# Reading a minibinder interface on a CheW-like domain

The surface this binder covers, on a CheW-like domain-containing protein from Pseudomonas, is a patch of β-strands bordered by loops and helical segments. Leucine, isoleucine and alanine give it a hydrophobic character, while several arginines add positive charge.

Target sequence: MNRSSARSAAQQRDALYLLFRMGDDRYALAAKDIVAILPLPPLKQVAEAPHWVAGLFSYRGQVLPVLDLSARAFARPAELRTSTRLVLVHYRQQQDADEPLLTVGLILERVSETRRINDAAFSASPMAGQPEYLGAVQPAADGVLQKITVEQLLDADLRAFLLGENAAQVRSDA

Starting binder, 65 residues: PSEEDKQYNKLALETIEEISKQKGGKQVTLEDVNEYFAKKGKLSKYEEELLLYTILAFDKILEQQ

Predicted complex (target, then binder):
Amino acid sequence: MNRSSARSAAQQRDALYLLFRMGDDRYALAAKDIVAILPLPPLKQVAEAPHWVAGLFSYRGQVLPVLDLSARAFARPAELRTSTRLVLVHYRQQQDADEPLLTVGLILERVSETRRINDAAFSASPMAGQPEYLGAVQPAADGVLQKITVEQLLDADLRAFLLGENAAQVRSDA
Amino acid sequence: PSEEDKQYNKLALETIEEISKQKGGKQVTLEDVNEYFAKKGKLSKYEEELLLYTILAFDKILEQQ
């Protein structure tokens, strides 16, 4: 490719992550997935949504669903601290370039630092049956760090419900 | 901190200063930082990373006030 491709490849393998916590455990969200990091605003309620759907947020003329990730993963609502942020992410179900990028909000706790991480240091979680959005792990100085897999945040049914596509219903069994 | 971290932190502070100049010296908000990057359209890898350094540099400034 170019004559410094070895350095370029090493830089591409080291990626920047935003660190946050759910409880006492640390998680990492890739910089490439982030649209914006905002203070947590008032959100519009969503009727008959799962308890971890925190609401709707209007951003630059678009209405976005917002998820409380701690409530979803651990049935524990996110704590409202000064370090609690609304983090907007680029969402698509697959790495298909033809799928449009949508935006989803995440309530993340204790958003305080970044870390440059070699992606090759992540390995599959040893735990079976975990949600797919809780992805690969690696050891760190202060415990196990776990990556958020943004592509896996919503399955097809949740995507249809939360993102308002032309789907008539989550399932057609009536 | 790596030499790359030091370079990004310097650029982050310069970005915040540039935003302040664009506002006529008024206080920069977190929304201003996000809007500065949103105006660029699709961000390069460099700009994605600078965004994060800028957000966290901005937060650090607010904590010191």
């Amino acid at each position: 490719m170019n004559r410094s491709s070895a350095r370029s490849a090493a830089q591409q393998r080291d990626a920047l992550y935003l660190l946050f916590r759910m409880g006492d455990d640390r998680y990492a969200l890739a910089a490439k997935d982030i649209v914006a990091i905002l203070p947590l605003p008032p959100l519009k309620q969503v009727a008959e949504a799962p308890h971890w759907v925190a609401g709707l947020f209007s951003y630059r003329g678009q209405v976005l669903p917002v998820l409380d990730l701690s409530a979803r993963a651990f049935a524990r609502p996110a704590e409202l601290r000064t370090s609690t942020r609304l983090v907007l992410v680029h969402y698509r179900q697959q790495q298909d370039a033809d799928e449009p990028l949508l935006t989803v909000g995440l309530i993340l706790e204790r958003v305080s630092e970044t870390r440059r991480i070699n992606d090759a240091a992540f390995s599959a979680s040893p735990m079976a049956g975990q949600p797919e959005y809780l992805g690969a792990v690696q050891p760190a100085a202060d415990g196990v760090l776990q990556k958020i897999t943004v592509e896996q945040l919503l399955d097809a049914d949740l995507r249809a419900f939360l993102l308002g596509e032309n789907a008539a219903q989550v399932r057609s069994d009536a | 901190p790596s030499e790359e971290d030091k370079q990004y932190n310097k650029l982050a502070l310069e970005t915040i200063e540039e935003i302040s100049k664009q506002k006529g010296g008024k206080q920069v908000t977190l929304e201003d930082v996000n809007e500065y990057f949103a105006k660029k359209g699709k961000l390069s890898k460099y700009e994605e990373e600078l965004l994060l350094y800028t957000i966290l540099a901005f937060d650090k400034i607010l904590e010191q006030q």

The binder's third helix lays L52, Y53, I55 and L56 across the strands. Its second helix meets the target around L38, and binder E4, E49 and D59 form salt bridges with target arginines. Every structure and binding verdict here comes from prediction, not measurement. Each variant is built on and compared with the current lead, the best design so far.

## E to W at position 48

With E to W at position 48, in the third helix, computed binding goes down sharply. The glutamate rests against target K32, whereas the tryptophan variant has no reliably predicted placement on the target. The double ring may be too bulky here. The starting design remains the current lead.

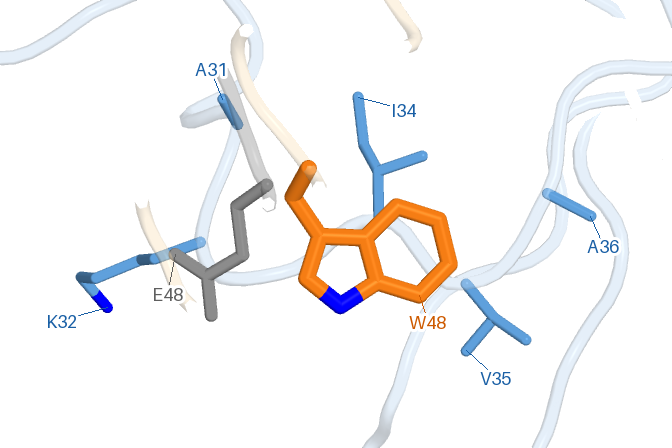
E to W at position 48 near target A31, K32 and I34, with the old side chain gray, the new one orange and target residues blue. The close-ups each come from a single predicted structure, whose polar contacts are dashed; some don't hold up in repeat predictions, and the text doesn't count them.

## E to W at position 48, L to R at position 56

Pairing E to W at position 48 with L to R at position 56 is predicted to weaken binding greatly. Binder L56 normally covers target S112, E113 and T114, but this variant's position is uncertain. Tryptophan alone is already damaging, so the arginine's effect cannot be judged.

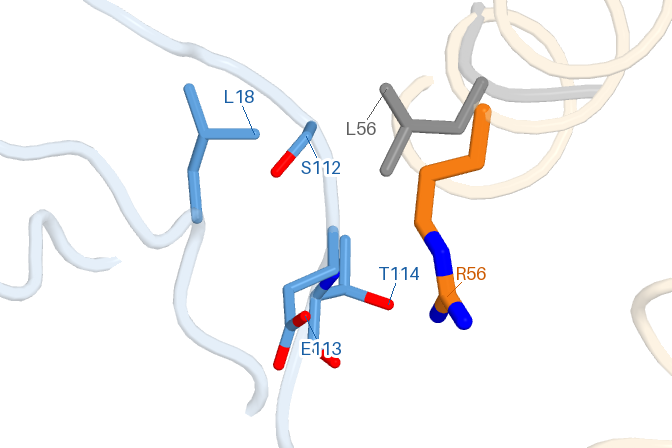
L to R at position 56 near target S112, E113 and T114, with the variant overlaid on the earlier design's pose.

## E to S at position 48

Predicted affinity increases greatly with E to S at position 48. Where glutamate leans on target K32, serine touches target A31 and hydrogen-bonds to its backbone. That suggests a backbone hydrogen bond is worth more here than a negative charge beside the lysine. This variant becomes the current lead.

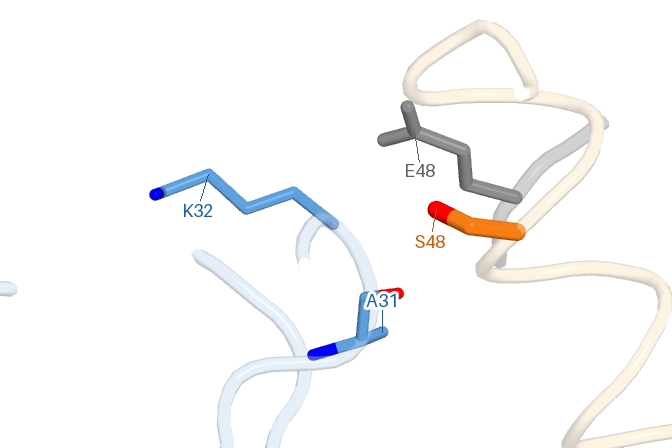
E to S at position 48 beside target A31 and K32.

## N to H at position 34

In the second helix, N to H at position 34 is predicted to destabilize the complex severely. Asparagine fits against target A36, I37 and L38 and hydrogen-bonds to the I37 backbone. Histidine keeps only the A36 contact. The binder shifts, gaining contacts around target A15 and L16 but losing others, including the salt bridge from its E35 to target R60. The asparagine probably helps hold this helix in register.

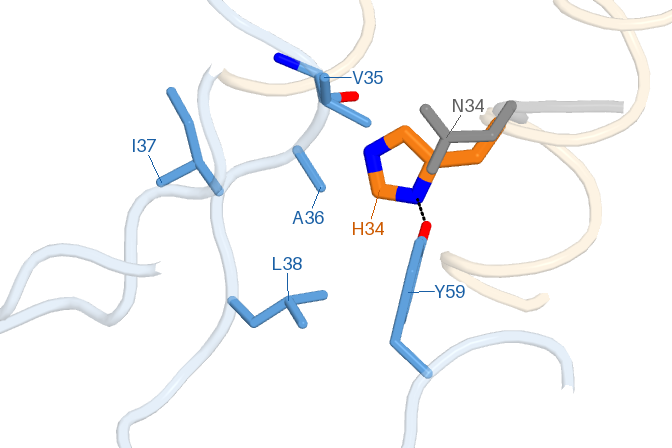
N to H at position 34 near target A36, I37 and L38, with the old binder overlaid on the new pose.

## N to Y at position 34, E to L at position 49

A variant carrying N to Y at position 34 and E to L at position 49 is expected to be a much weaker binder. It gives up the side chains that hydrogen-bond to target I37 and form a salt bridge with target R116, and no dependable complex emerges. Either loss could be responsible.

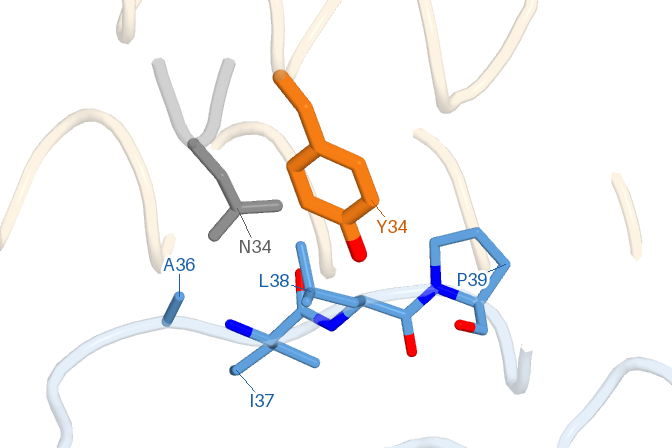
N to Y at position 34 beside target A36, I37 and L38.

## E to Q at position 4, Y to W at position 53

Together, E to Q at position 4 and Y to W at position 53 send computed binding far down. In the current lead, E4 pairs with target R116 and Y53 touches target L16. Lost charge and added bulk are both plausible causes, but the variant's structure is too uncertain to say more.

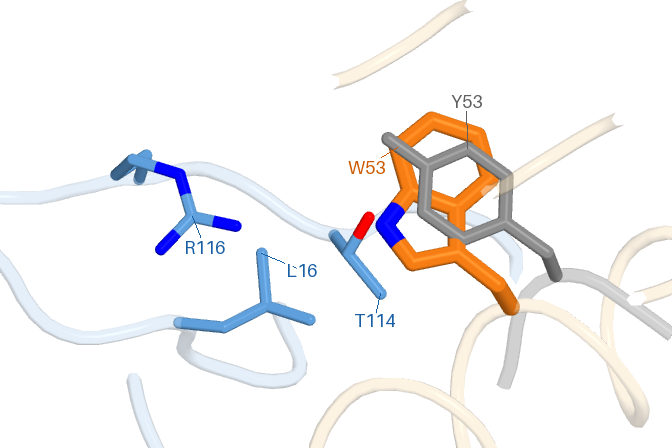
Y to W at position 53 near target L16, T114 and R116.

## L to K at position 30

Changing L to K at position 30 makes predicted affinity decrease steeply. This second-helix leucine lies against target L38, P39 and R85, and with lysine the binder has no clear placement. A positive charge is probably a poor match for hydrophobic residues flanked by an arginine.

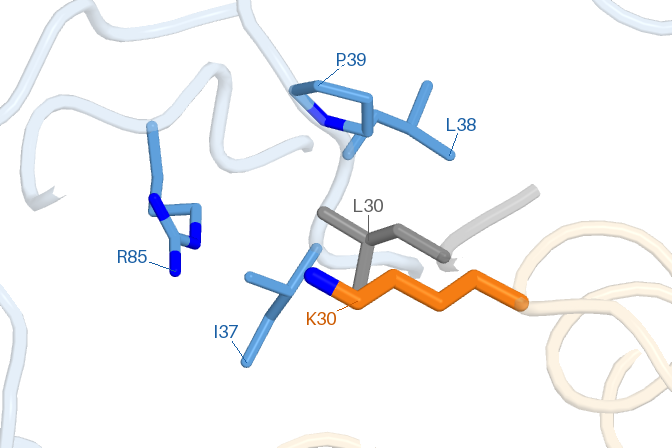
L to K at position 30 near target L38, P39 and R85.

## L to F at position 30

The mutation L to F at position 30 is predicted to strengthen binding. Phenylalanine keeps the contacts with target P39 and R85, while binder E31 takes over the one with target L38. Flat aromatic rings often sit well against proline and arginine, which may explain the gain. The variant becomes the current lead, carrying F30 and S48.

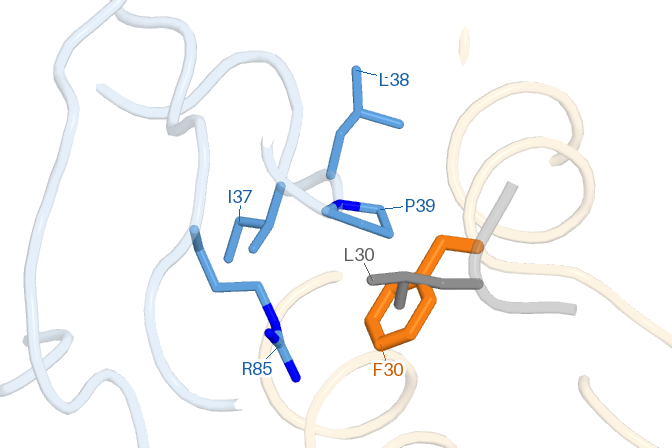
L to F at position 30 near target L38, P39 and R85.

## Q to L at position 7, S to H at position 48

Computed binding goes up with Q to L at position 7 plus S to H at position 48. In the first helix, glutamine has no consistent partner, whereas leucine reaches target A6. Serine touches target A31, while histidine contacts both A31 and K32 and hydrogen-bonds to the target backbone at A31, K32 and I34.

Elsewhere, binder T15 gains a hydrogen bond to target R3, and binder L52 loses contact with target I37, among other adjustments. Neither mutation is tested alone, so the credit cannot be divided. Both join F30 in the current lead.

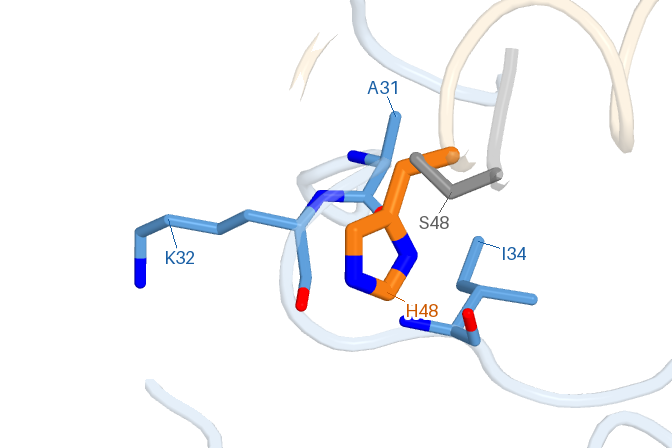
S to H at position 48 beside target A31, K32 and I34.

## I to Q at position 55

Swapping I to Q at position 55 is predicted to weaken binding substantially. The isoleucine meets target I37 in a hydrophobic pairing, and the glutamine variant cannot be placed with confidence. A polar amide likely makes a poor cover for that nonpolar side chain.

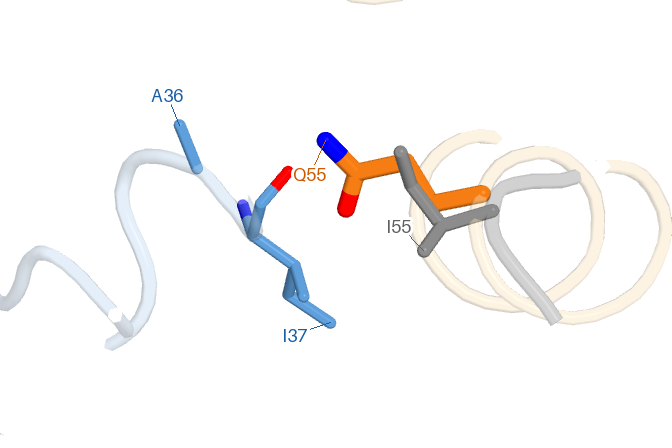
I to Q at position 55 next to target A36 and I37.

## L to F at position 52

Predicted affinity decreases sharply with L to F at position 52. Leucine nestles among target L16, L18, A31, I34 and T114, whereas phenylalanine yields no trustworthy arrangement. Both are hydrophobic, so the likely problem is shape: a larger, rigid ring may not fit this pocket.

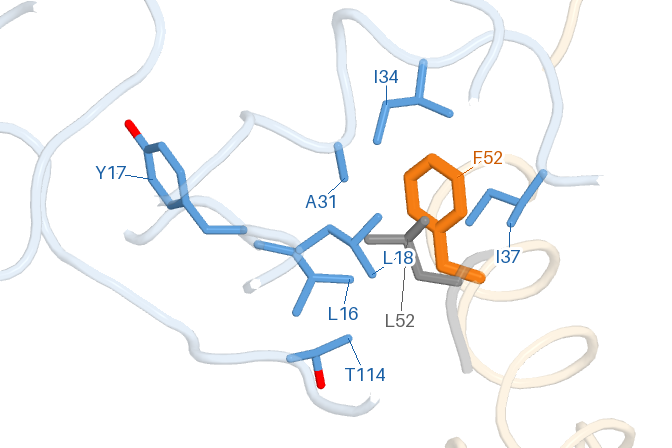
L to F at position 52 among target L16, L18, A31, I34 and T114.

## H to W at position 48, I to L at position 55

Combining H to W at position 48 with I to L at position 55 is predicted to destabilize the complex greatly. The mutations replace the histidine bonded to the target backbone and reshape the side chain facing target I37, leaving the binding mode unresolved. Tryptophan is suspect given its earlier showing, though leucine may contribute.

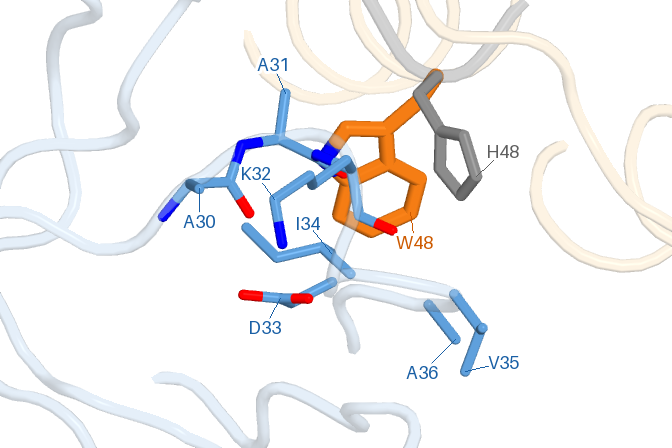
H to W at position 48 near target A31, K32 and I34, with the variant superimposed on the earlier design's pose.

## E to W at position 49

With E to W at position 49, the design is expected to be a far weaker binder. Glutamate touches target L16 and forms a salt bridge with target R116. Tryptophan contacts both, plus target A15, but cannot pair with the charge. Binder S2 and D5 pick up polar contacts with R116, while binder E4 and L7 lose target R13 and A6, respectively. The new contacts apparently do not make up for the old.

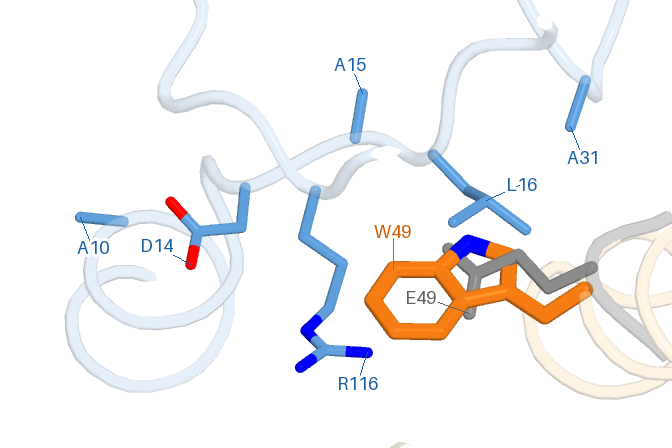
E to W at position 49 near target A15, L16 and R116.

## K to S at position 45

Computed binding is essentially unchanged by K to S at position 45. Lysine hydrogen-bonds to the backbone of target A10 and R13, but also sits near the like charge of target R116. Serine makes no lasting contact. Lost bonds and relieved repulsion may roughly cancel, and the current lead keeps K45.

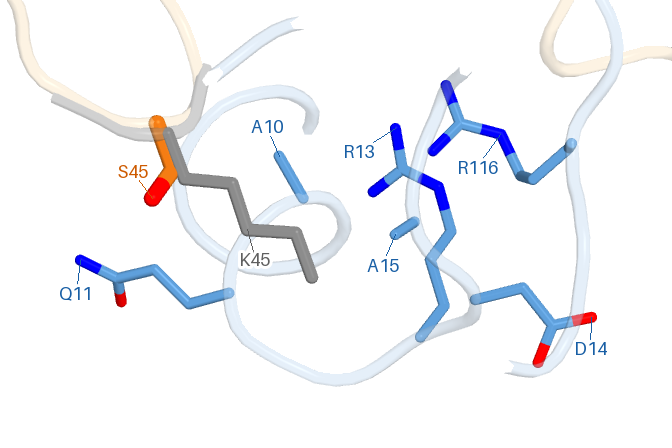
K to S at position 45 near target A10, R13 and R116.

## L to E at position 56

Predicted affinity decreases with L to E at position 56. Leucine's contacts with target S112 and E113 give way to a hydrogen bond with target T114, and first-helix contacts with target R13 and A6 disappear. The new bond may not repay the cost of putting a negative charge near E113.

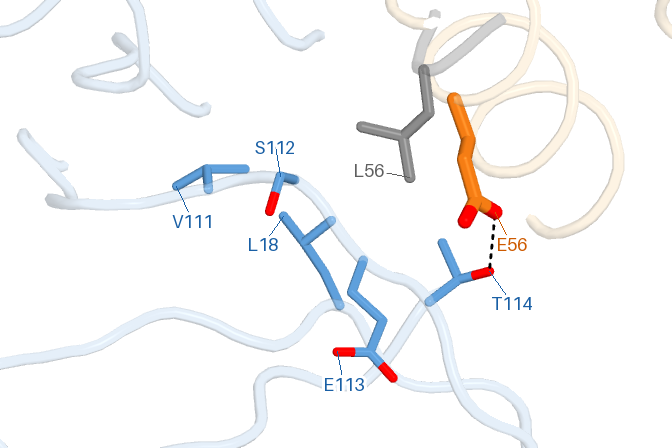
L to E at position 56 beside target S112, E113 and T114.

## T to Y at position 15, E to L at position 49

Introducing T to Y at position 15 alongside E to L at position 49 is predicted to weaken binding drastically. Threonine hydrogen-bonds to target R3 and glutamate pairs with target R116, while their replacements give no credible complex. The result fits a need for E49, but does not isolate it.

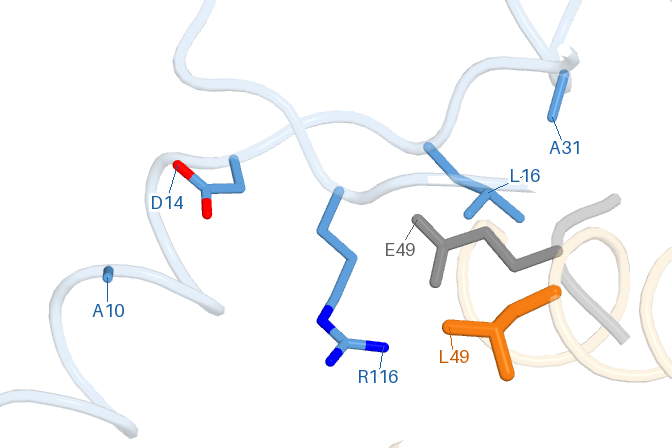
E to L at position 49 near target L16 and R116.

## D to Y at position 59

For D to Y at position 59, computed binding goes down. Aspartate forms a salt bridge with target R85, whereas tyrosine lies against that arginine and hydrogen-bonds to it. The charge pair seems the better fit, although lost first-helix contacts with target R3 and R13 may also matter.

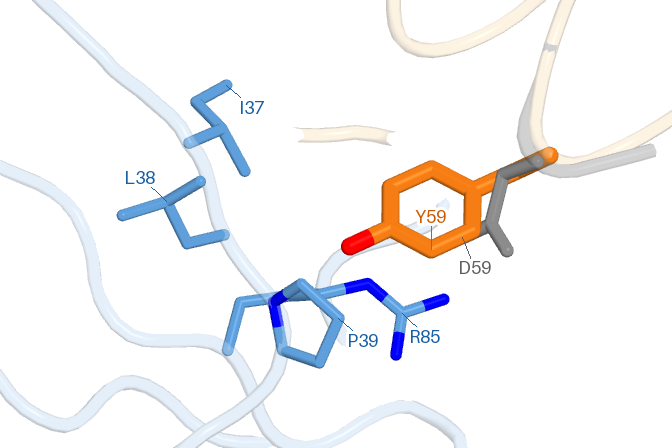
D to Y at position 59 near target P39 and R85.

## N to L at position 34

The mutation N to L at position 34 is predicted to destabilize the complex heavily. Leucine is about the size of asparagine, but its side chain cannot hydrogen-bond to the backbone of target I37, and the variant has no well-defined placement. This points to the amide's chemistry mattering beyond its size.

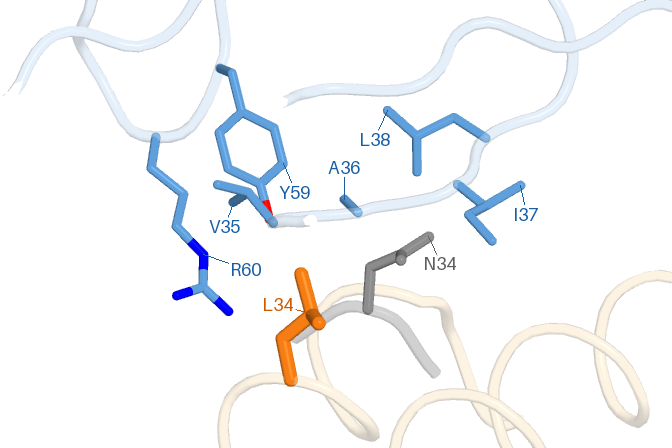
N to L at position 34 beside target A36, I37 and L38.

## The best design

The top-ranked variant differs from the start by Q to L at position 7, L to F at position 30 and E to H at position 48. It is expected to be a much stronger binder than the starting design.

Final sequence: PSEEDKLYNKLALETIEEISKQKGGKQVTFEDVNEYFAKKGKLSKYEHELLLYTILAFDKILEQQ

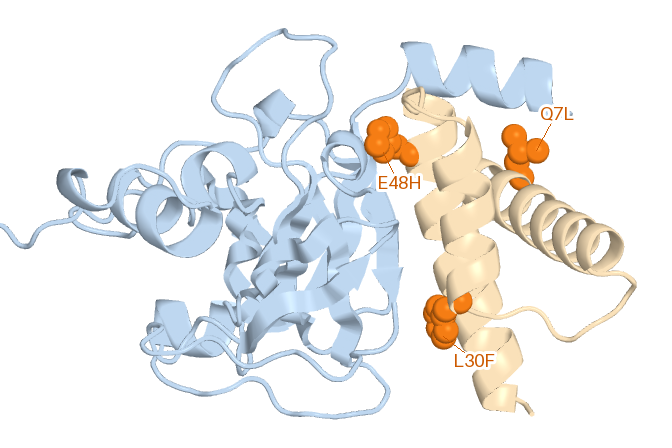
The whole final complex, with the target pale blue, the binder pale orange and side chains that differ from the start as orange spheres.

## What this target wants from a binder

The predictions favor an aliphatic core on the binder's third helix: L52 in the pocket by target L16, L18 and I34, I55 against target I37, and L56 over target S112 and E113. On the second helix, they prefer phenylalanine at position 30, against target P39.

Around that core, they favor polar side chains that reach the target's backbone, with asparagine at binder position 34 and serine or histidine at 48. Histidine's advantage is seen only together with binder L7. Acidic residues at binder positions 49 and 59 suit target R116 and R85, while position 45 accepts serine as readily as lysine.

The predictions argue against tryptophan at 48 or 49, phenylalanine at 52, and replacing the binder's N34. They also disfavor the charged or polar side chains tried at the hydrophobic positions 30, 55 and 56.